# Side-chain preferences at a nanobody interface with a Streptomyces PknH-like domain

The target is a PknH-like extracellular domain-containing protein from Streptomyces: MNVRKAAVAIGASLALLSGCGGGTGEAPSLDAKQTVATLPDAKSVPGWEVSLEPVAYSLKKALSMGVGRCYGEAPDSCARVRFLGVSAFHQQGKPDLSFIVQTYKDSATAKSAYRAVWKGWKGRVPSSRPVNVGEVGEQRDAVAGLSASMAKDSKGTLVQVRVGSVIMLSMAESVPRIEMADSFLTKFATVFAQRADQVQEGKTPTAGLRGV

The starting binder is a nanobody (VHH): QVQLQESGGGLVQAGGSLRLSCTTSGFPFSSLLLSWFRQAPGEEREFVGAIRGSSGSTYYADSVKGRFTISRDNAKNTFYLQMNSLKTEDTAVYYCAARKSILAGDYLLGLGAYWGQGTQVTVSS

Predicted complex (target, then binder):
């Protein structure tokens, strides 16, 4: 009788340890190395050339370098960001790809920031319309329109996704315009979200285009 | 390969003005995002401001806003930093930088950029 109660308590402790990886907040606060690890890299996008290797900075450092300037009518779009990370890729005949991650101390902070981040970033896609990206991540939004150049023969697509304590932005842009199906950027946003989930689970991320 | 060359640095008294130039080659000027950075002795490089070659839209670091102005001349493949009301703390080597992707806007200006060799600005009291 007491042995089963002790075994149940041990099992409950193991389940609590498994289910409570970081306490009540659930999602961990990522450090700079973990922030870099969330970003798509050369292995995760085979066939693409690297324009910018994955890199991350504290918000203060990033802004001093002209990286991650928060834009638009949403003055809080970088508020409470811990780290800002970026990577970028190109392939002849395809749009340029950019990936941005903003990390927060916990999931609640990322949730509360999500709308302000979207408002700030959506403004970089002029003449935009909503796009459906399916069930990627815990929160998601997407638009397609012109690139930030505003050229009439340009194309820009932006996807924002939250998983736990991170907000991810994926962009595909071209001047002159290269037409893409919505599924084109969705697969990259999916890889990004899967990598962020793996990193928040304490794993080395393995997600890439071949698994999409 | 984008190549950049700064000019116009020198010695100036506090309260004075100076204009820097940066000439680019090797890529269409209107397809560049163009930036100024500076580095004081013993300090990290600091963002100053930027301009889109395509539209001429600008933005500035808070420390120089209202005193510095960036402009361009697409016909000469050149952009400028007009520095007014100079202070001794503006003393630095000034670098111009360019990115090929105008799509990065105001959030990737110093990463993956091509750089000039720098020009010294010294503000004396």
């Amino acid at each position: 009788m007491n042995v089963r109660k002790a075994a149940v308590a041990i099992g409950a402790s193991l389940a609590l340890l498994s289910g409570c990886g970081g306490g009540t907040g659930e999602a961990p606060s990522l450090d700079a190395k973990q922030t870099v690890a969330t970003l798509p890299d050369a292995k995760s996008v085979p066939g693409w050339e690297v324009s910018l290797e994955p890199v991350a900075y504290s918000l203060k450092k990033a802004l001093s370098m002209g990286v991650g300037r928060c834009y638009g009518e949403a003055p809080d779009s970088c508020a409470r960001v811990r780290f800002l990370g970026v990577s970028a890729f190109h392939q002849q005949g395809k749009p340029d790809l950019s990936f941005i991650v903003q990390t927060y101390k916990d999931s609640a902070t990322a949730k509360s920031a999500y709308r302000a981040v979207w408002k700030g970033w959506k403004g970089r896609v002029p003449s935009s319309r909503p796009v459906n990206v399916g069930e990627v991540g815990e929160q998601r939004d997407a638009v397609a329109g012109l690139s930030a150049s505003m050229a009439k023969d340009s194309k820009g697509t932006l996807v924002q996704v939250r998983v736990g304590s991170v907000i991810m932005l994926s962009m595909a842009e071209s001047v002159p315009r290269i037409e893409m199906a919505d599924s084109f950027l969705t697969k990259f946003a999916t890889v990004f979200a899967q990598r962020a989930d793996q990193v928040q689970e304490g794993k080395t991320p393995t997600a890439g285009l071949r698994g999409v | 390969q984008v190549q950049l060359q700064e000019s116009g640095g020198g010695l100036v008294q506090a309260g004075g003005s100076l204009r820097l130039s940066c000439t680019t080659s090797g890529f269409p000027f209107s397809s560049l995002l163009l930036s100024w950075f500076r580095q004081a002795p013993g300090e990290e490089r600091e963002f100053v401001g930027a301009i889109r070659g395509s539209s001429g839209s600008t933005y500035y670091a808070d420390s120089v806003k209202g005193r510095f102005t960036i402009s361009r001349d697409n016909a000469k493949n050149t952009f400028y930093l007009q520095m007014n009301s100079l202070k001794t703390e503006d003393t630095a080597v000034y670098y111009c930088a360019a990115r090929k992707s105008i799509l990065a806007g105001d959030y990737l200006l110093g990463l993956g950029a091509y750089w000039g060799q720098g020009t010294q600005v010294t503000v004396s009291s």

The site combines a helix and loop at target residues 61–72, strands bearing V86, M171 and E173, a helix carrying W121 and R124, and a loop around A148. Initially, binder framework residues F37, E44 and F47 meet the 61–66 stretch, while CDR3 supplies most other contacts. Numbering is sequential along each chain and follows no antibody scheme. All structures and outcomes here are computed, with no measurement of binding behind them.

## CDR3 along the target's 65–68 segment and neighboring strands

The first variant combines Y107R and L109H in CDR3 and is predicted to bind worse than the start. Binder Y107 originally lies against target G68, I100, W121, R124 and M171, and L109 against target G66. Polar replacements may suit these largely nonpolar contacts poorly, but the variant cannot be placed reliably.

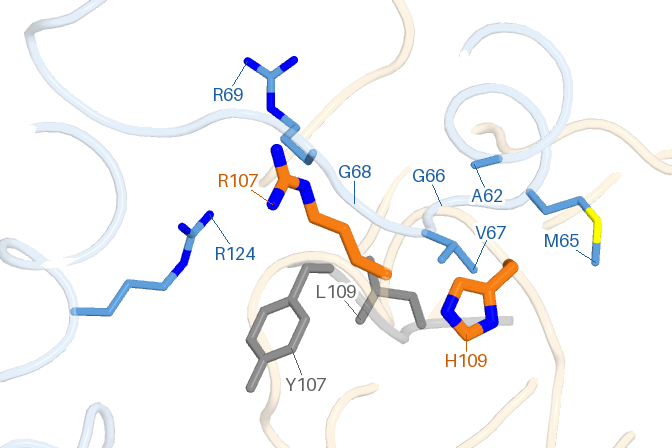
Y107R and L109H overlaid on the earlier pose near target G66, G68 and R124, with old side chains gray, new ones orange and target residues blue. Here and below, any dashes link polar atoms that lie close in one sampled model; the text goes by what most predictions agree on, which may be fewer bonds.

L111D is strongly disfavored by the calculation. This CDR3 leucine sits among target L52, Y57, M65 and V67. Although the new pose is uncertain, a carboxylate would probably lose its hydration in this hydrophobic patch without finding a compensating charge.

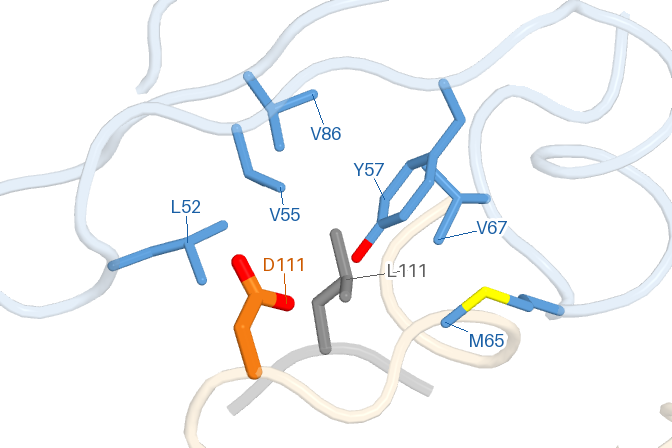
L111D on the earlier pose, among target L52, Y57, M65 and V67.

Together, D106L and L109S are predicted to bind far worse. They remove the charge that pairs binder D106 with target R124 and the leucine that covers target G66. No dependable pose emerges, and the two effects cannot be separated.

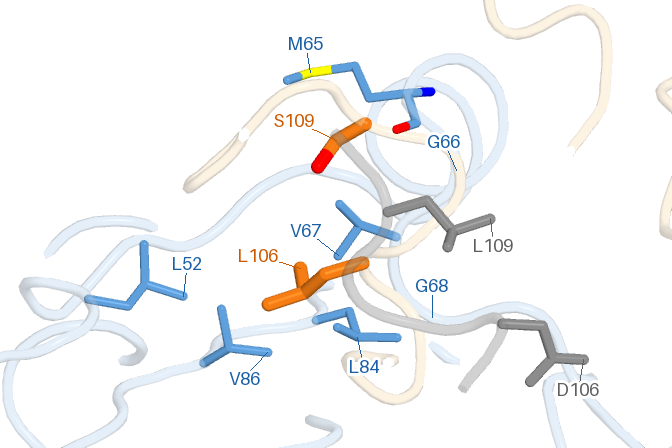
D106L and L109S on the earlier pose, near target M65, G66 and G68.

Pairing L103I with D106L is also strongly disfavored. Binder L103 initially touches target E173 and S174; the new contacts are unresolved. The recurrence of D106L suggests that losing the aspartate is costly, though no variant isolates it.

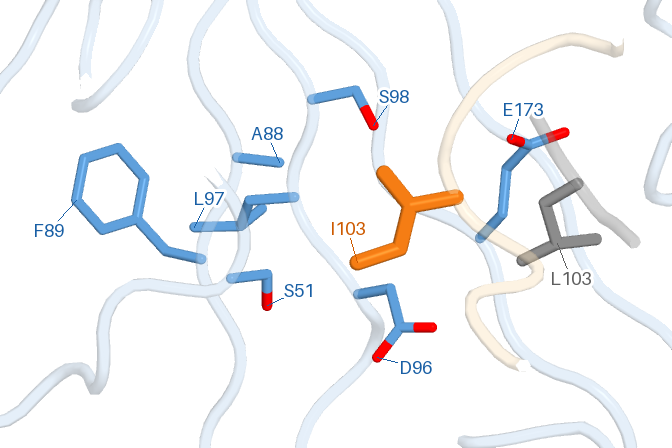
L103I on the earlier pose, near target D96, S98 and E173.

With R52F in CDR2 and L108Y in CDR3, predicted binding is worse. Binder R52 only grazes target A148, whereas L108 rests on target V86. The aromatic rings may fit poorly, but without a reliable pose this remains conjecture.

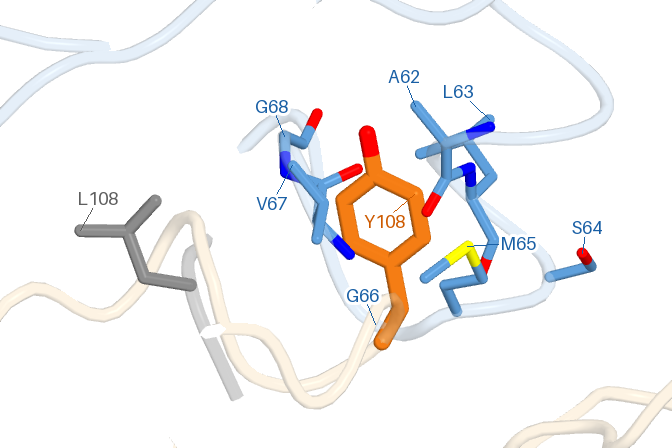
L108Y on the earlier pose, beside target residues A62 to G68.

L109A is favored by the calculation and becomes the working design. Alanine gives up the leucine's packing against target G66 but keeps the backbone hydrogen bond to it. The main chain therefore seems to matter more here than a large side chain.

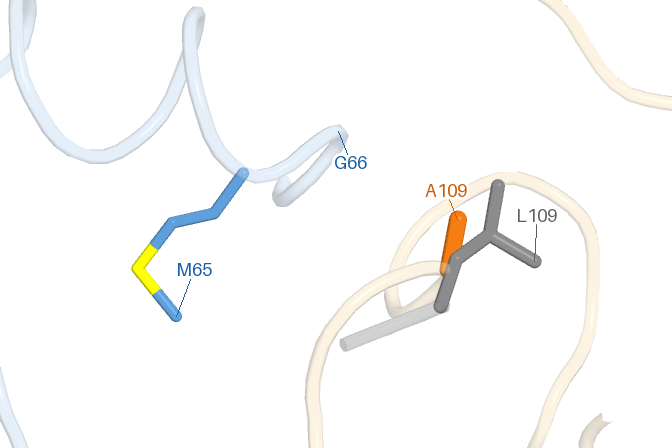
L109A beside target M65 and G66.

## CDR2 and CDR3 around target A148 and E173

I102T, in CDR3, is predicted to bind far better and is carried forward. The isoleucine brushes target S149, and the threonine lies just as lightly against target A148 and E173. The pose shifts, however: binder Y59 meets target Y71, and binder R52 pairs with target E73 while nearing the like-charged R69. Binder D106 loses a salt bridge to target R69, and Y107 loses contacts with target S98 and M171. The benefit may come from this reseating more than from threonine's own contacts.

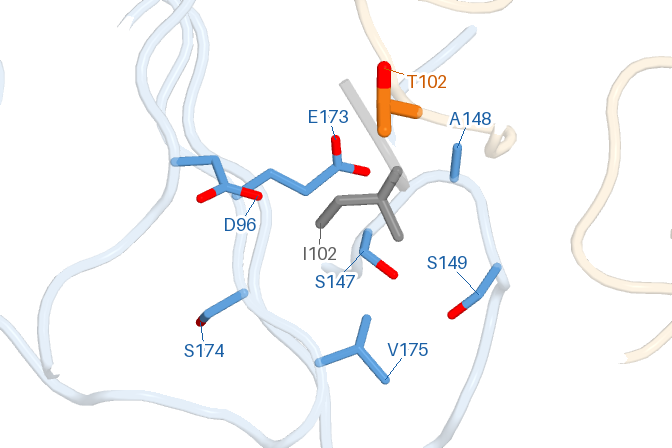
I102T near target A148, S149 and E173.

The calculation strongly disfavors L103R. In the working design, the leucine nestles among target V125, A148, G156, M171 and E173, with a backbone hydrogen bond to E173. Arginine retains only packing against E173, and the new contacts with target E73 and Y71 disappear. A long, charged side chain appears ill suited to this mostly nonpolar pocket.

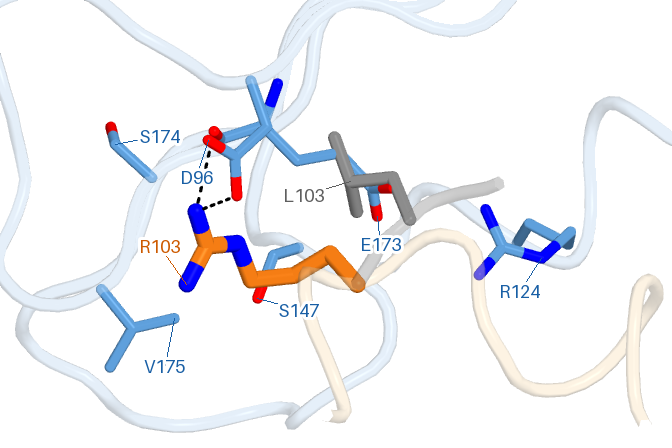
L103R near target D96, R124 and E173, with the old binder overlaid on the new pose.

The CDR2 mutations R52L and S54A are predicted to bind better, and both join the working design. Binder L52 makes no lasting contact, giving up arginine's salt bridge to target E73 but also its proximity to the positive R69 and R124. Binder A54 packs against target S149 and M150, in a loop the serine only skimmed. Reduced repulsion, closer packing or both could account for the gain.

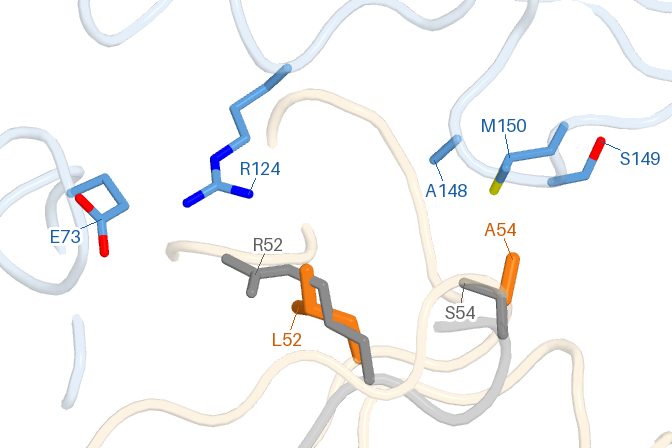
R52L and S54A with target E73, R124, S149 and M150.

A variant carrying L103K and A104W is predicted to bind far worse. Binder L103 had filled its pocket and A104 had rested on target M171; lysine and tryptophan make only glancing contacts. Charge and bulk are both plausible causes.

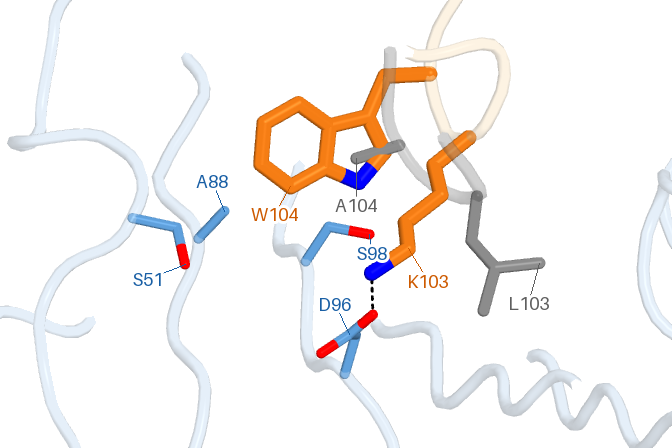
L103K and A104W near target D96 and S98, with the old binder overlaid on the new pose.

L103V alone is disfavored. Valine keeps the backbone hydrogen bond to target E173 but trades contacts with target V125 and G156 for W121, R124 and M171. The shorter, β-branched side chain may not reach where leucine does.

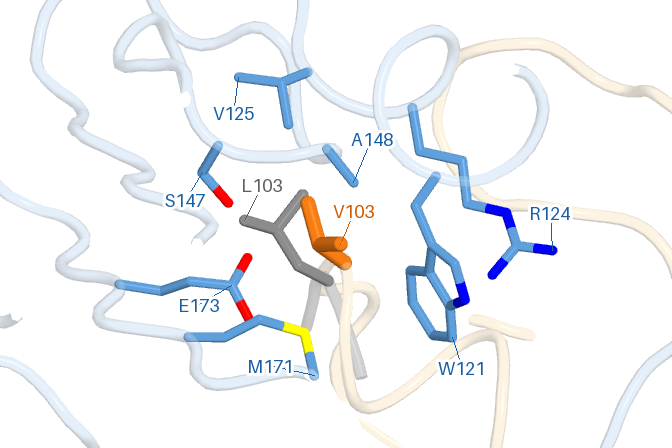
L103V among target W121, V125, A148 and E173.

Predicted binding is far worse with A104S. Serine loses alanine's packing on target M171, and neighboring binder L103 leaves target V125 and A148. New polar contacts from binder D106 and Y107 do not compensate, suggesting that even one added hydroxyl unsettles this nonpolar region.

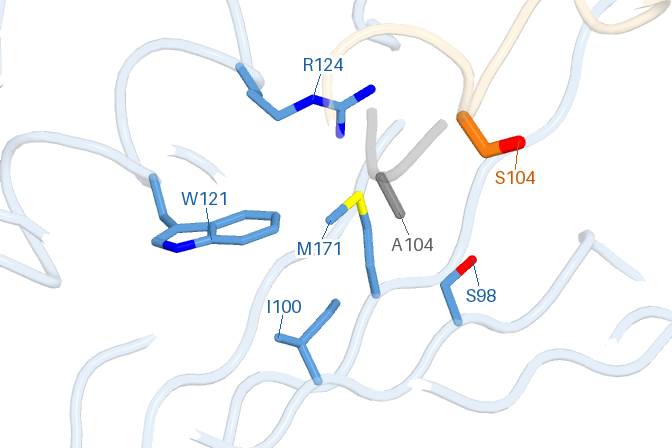
A104S near target S98, W121 and M171.

The combination of L103I and L111V is disfavored by the calculation. Isoleucine loses target V125 while gaining W121 and M171. Binder V111 packs against target L52 and Y57, in a patch that L111 now touches only lightly. The lost V125 contact echoes L103V, but either mutation could be responsible.

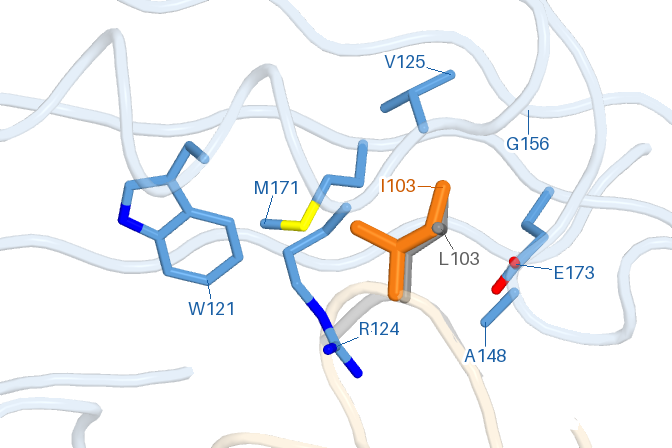
L103I among target W121, V125, G156 and M171.

T102V with L103V is predicted to bind far worse. The pose shifts, leaving binder V103 out of the pocket against target D96, and V102 just brushing target V175. Because L103V alone costs less, the threonine hydroxyl probably matters, at least in this combination, although its slight contacts do not show why.

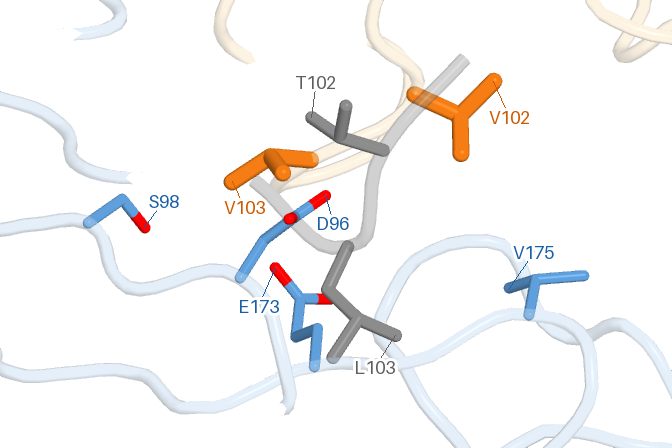
T102V and L103V near target D96, E173 and V175, with the old binder overlaid on the new pose.

## Backbone pairing and packing across CDR3

G110I is strongly disfavored. Glycine's backbone hydrogen bond to target M65 gives way to side-chain packing, and the adjacent bond from binder A109 to target G66 is also lost. A bulky, branched residue probably prevents the close approach of the two main chains.

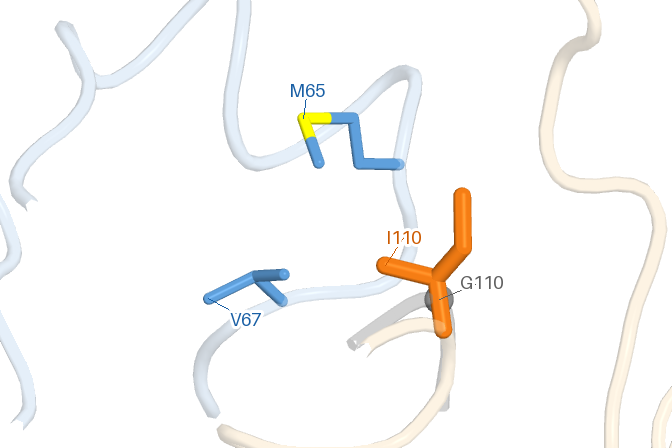
G110I beside target M65 and V67.

For L103F, the prediction is far worse binding. Phenylalanine keeps leucine's contacts and adds target S147 and M171, but binder A104 loses its packing on target M171, and Y107 its packing on target R124. The ring seems to fit at its neighbors' expense.

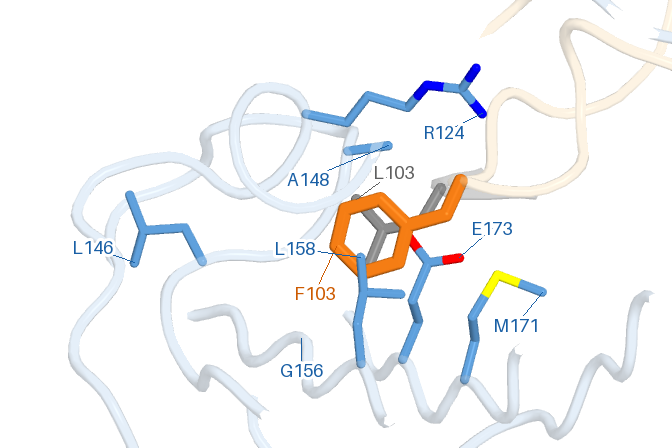
L103F among target A148, G156, M171 and E173.

Y107F with L108I is predicted to bind worse. Phenylalanine lies against target L84, I100 and W121 but lacks tyrosine's hydrogen bonds to target R124 and the G68 backbone. Binder residue 108 moves from target V86 to Y57 and M65. The missing hydrogen bonds are a plausible cause, though neither mutation is tested alone.

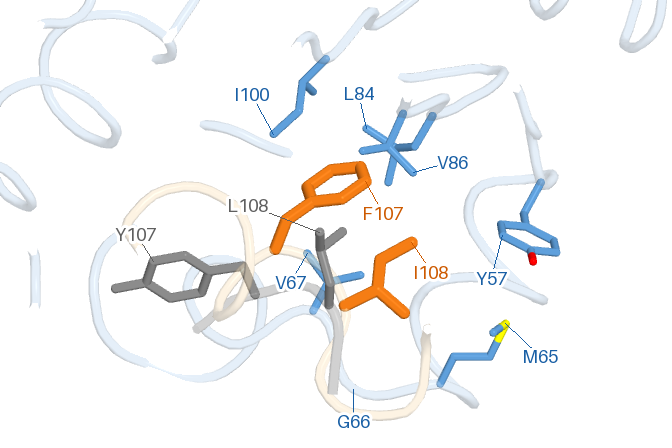
Y107F and L108I with target Y57, M65, L84, V86 and I100.

## The interface as a whole

The best design carries R52L, S54A, I102T and L109A, and is predicted to bind far better than the start, with a confidently modelled interface: QVQLQESGGGLVQAGGSLRLSCTTSGFPFSSLLLSWFRQAPGEEREFVGAILGASGSTYYADSVKGRFTISRDNAKNTFYLQMNSLKTEDTAVYYCAARKSTLAGDYLAGLGAYWGQGTQVTVSS

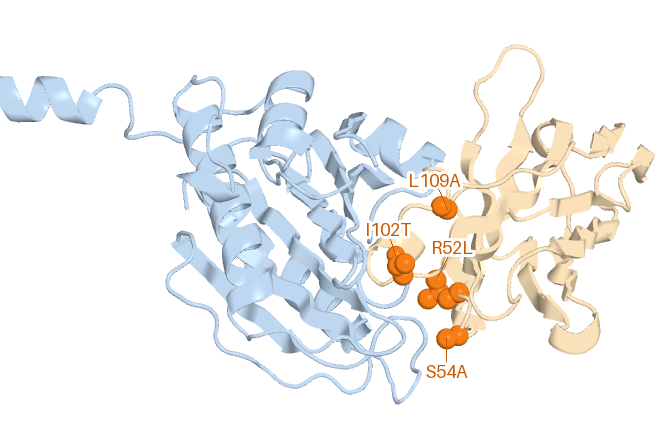
The final complex, with the target pale blue, the binder pale orange and side chains that differ from the start as orange spheres.

The predictions favor a binder that pairs its backbone with the target's: binder F47, Y107, A109 and G110 bond to target S64, G68, G66 and M65, respectively. Small residues suit binder positions 109 and 110, with tyrosine retained at 107 and leucine at 108. In the pocket by target V125 and E173, the preferred residue is leucine at 103, flanked by threonine at 102 and alanine at 104. Binder F37, A54 and Y59 add packing, while E44 and K100 form salt bridges with target K61 and D96.

The calculation disfavors positive charge, an aromatic ring or β-branching at binder position 103, a hydroxyl at 104, bulk at 110 and an acid at 111. On the weaker evidence of paired mutations, it also favors keeping aspartate at 106 and avoiding a positive charge at 52, near the target's arginines.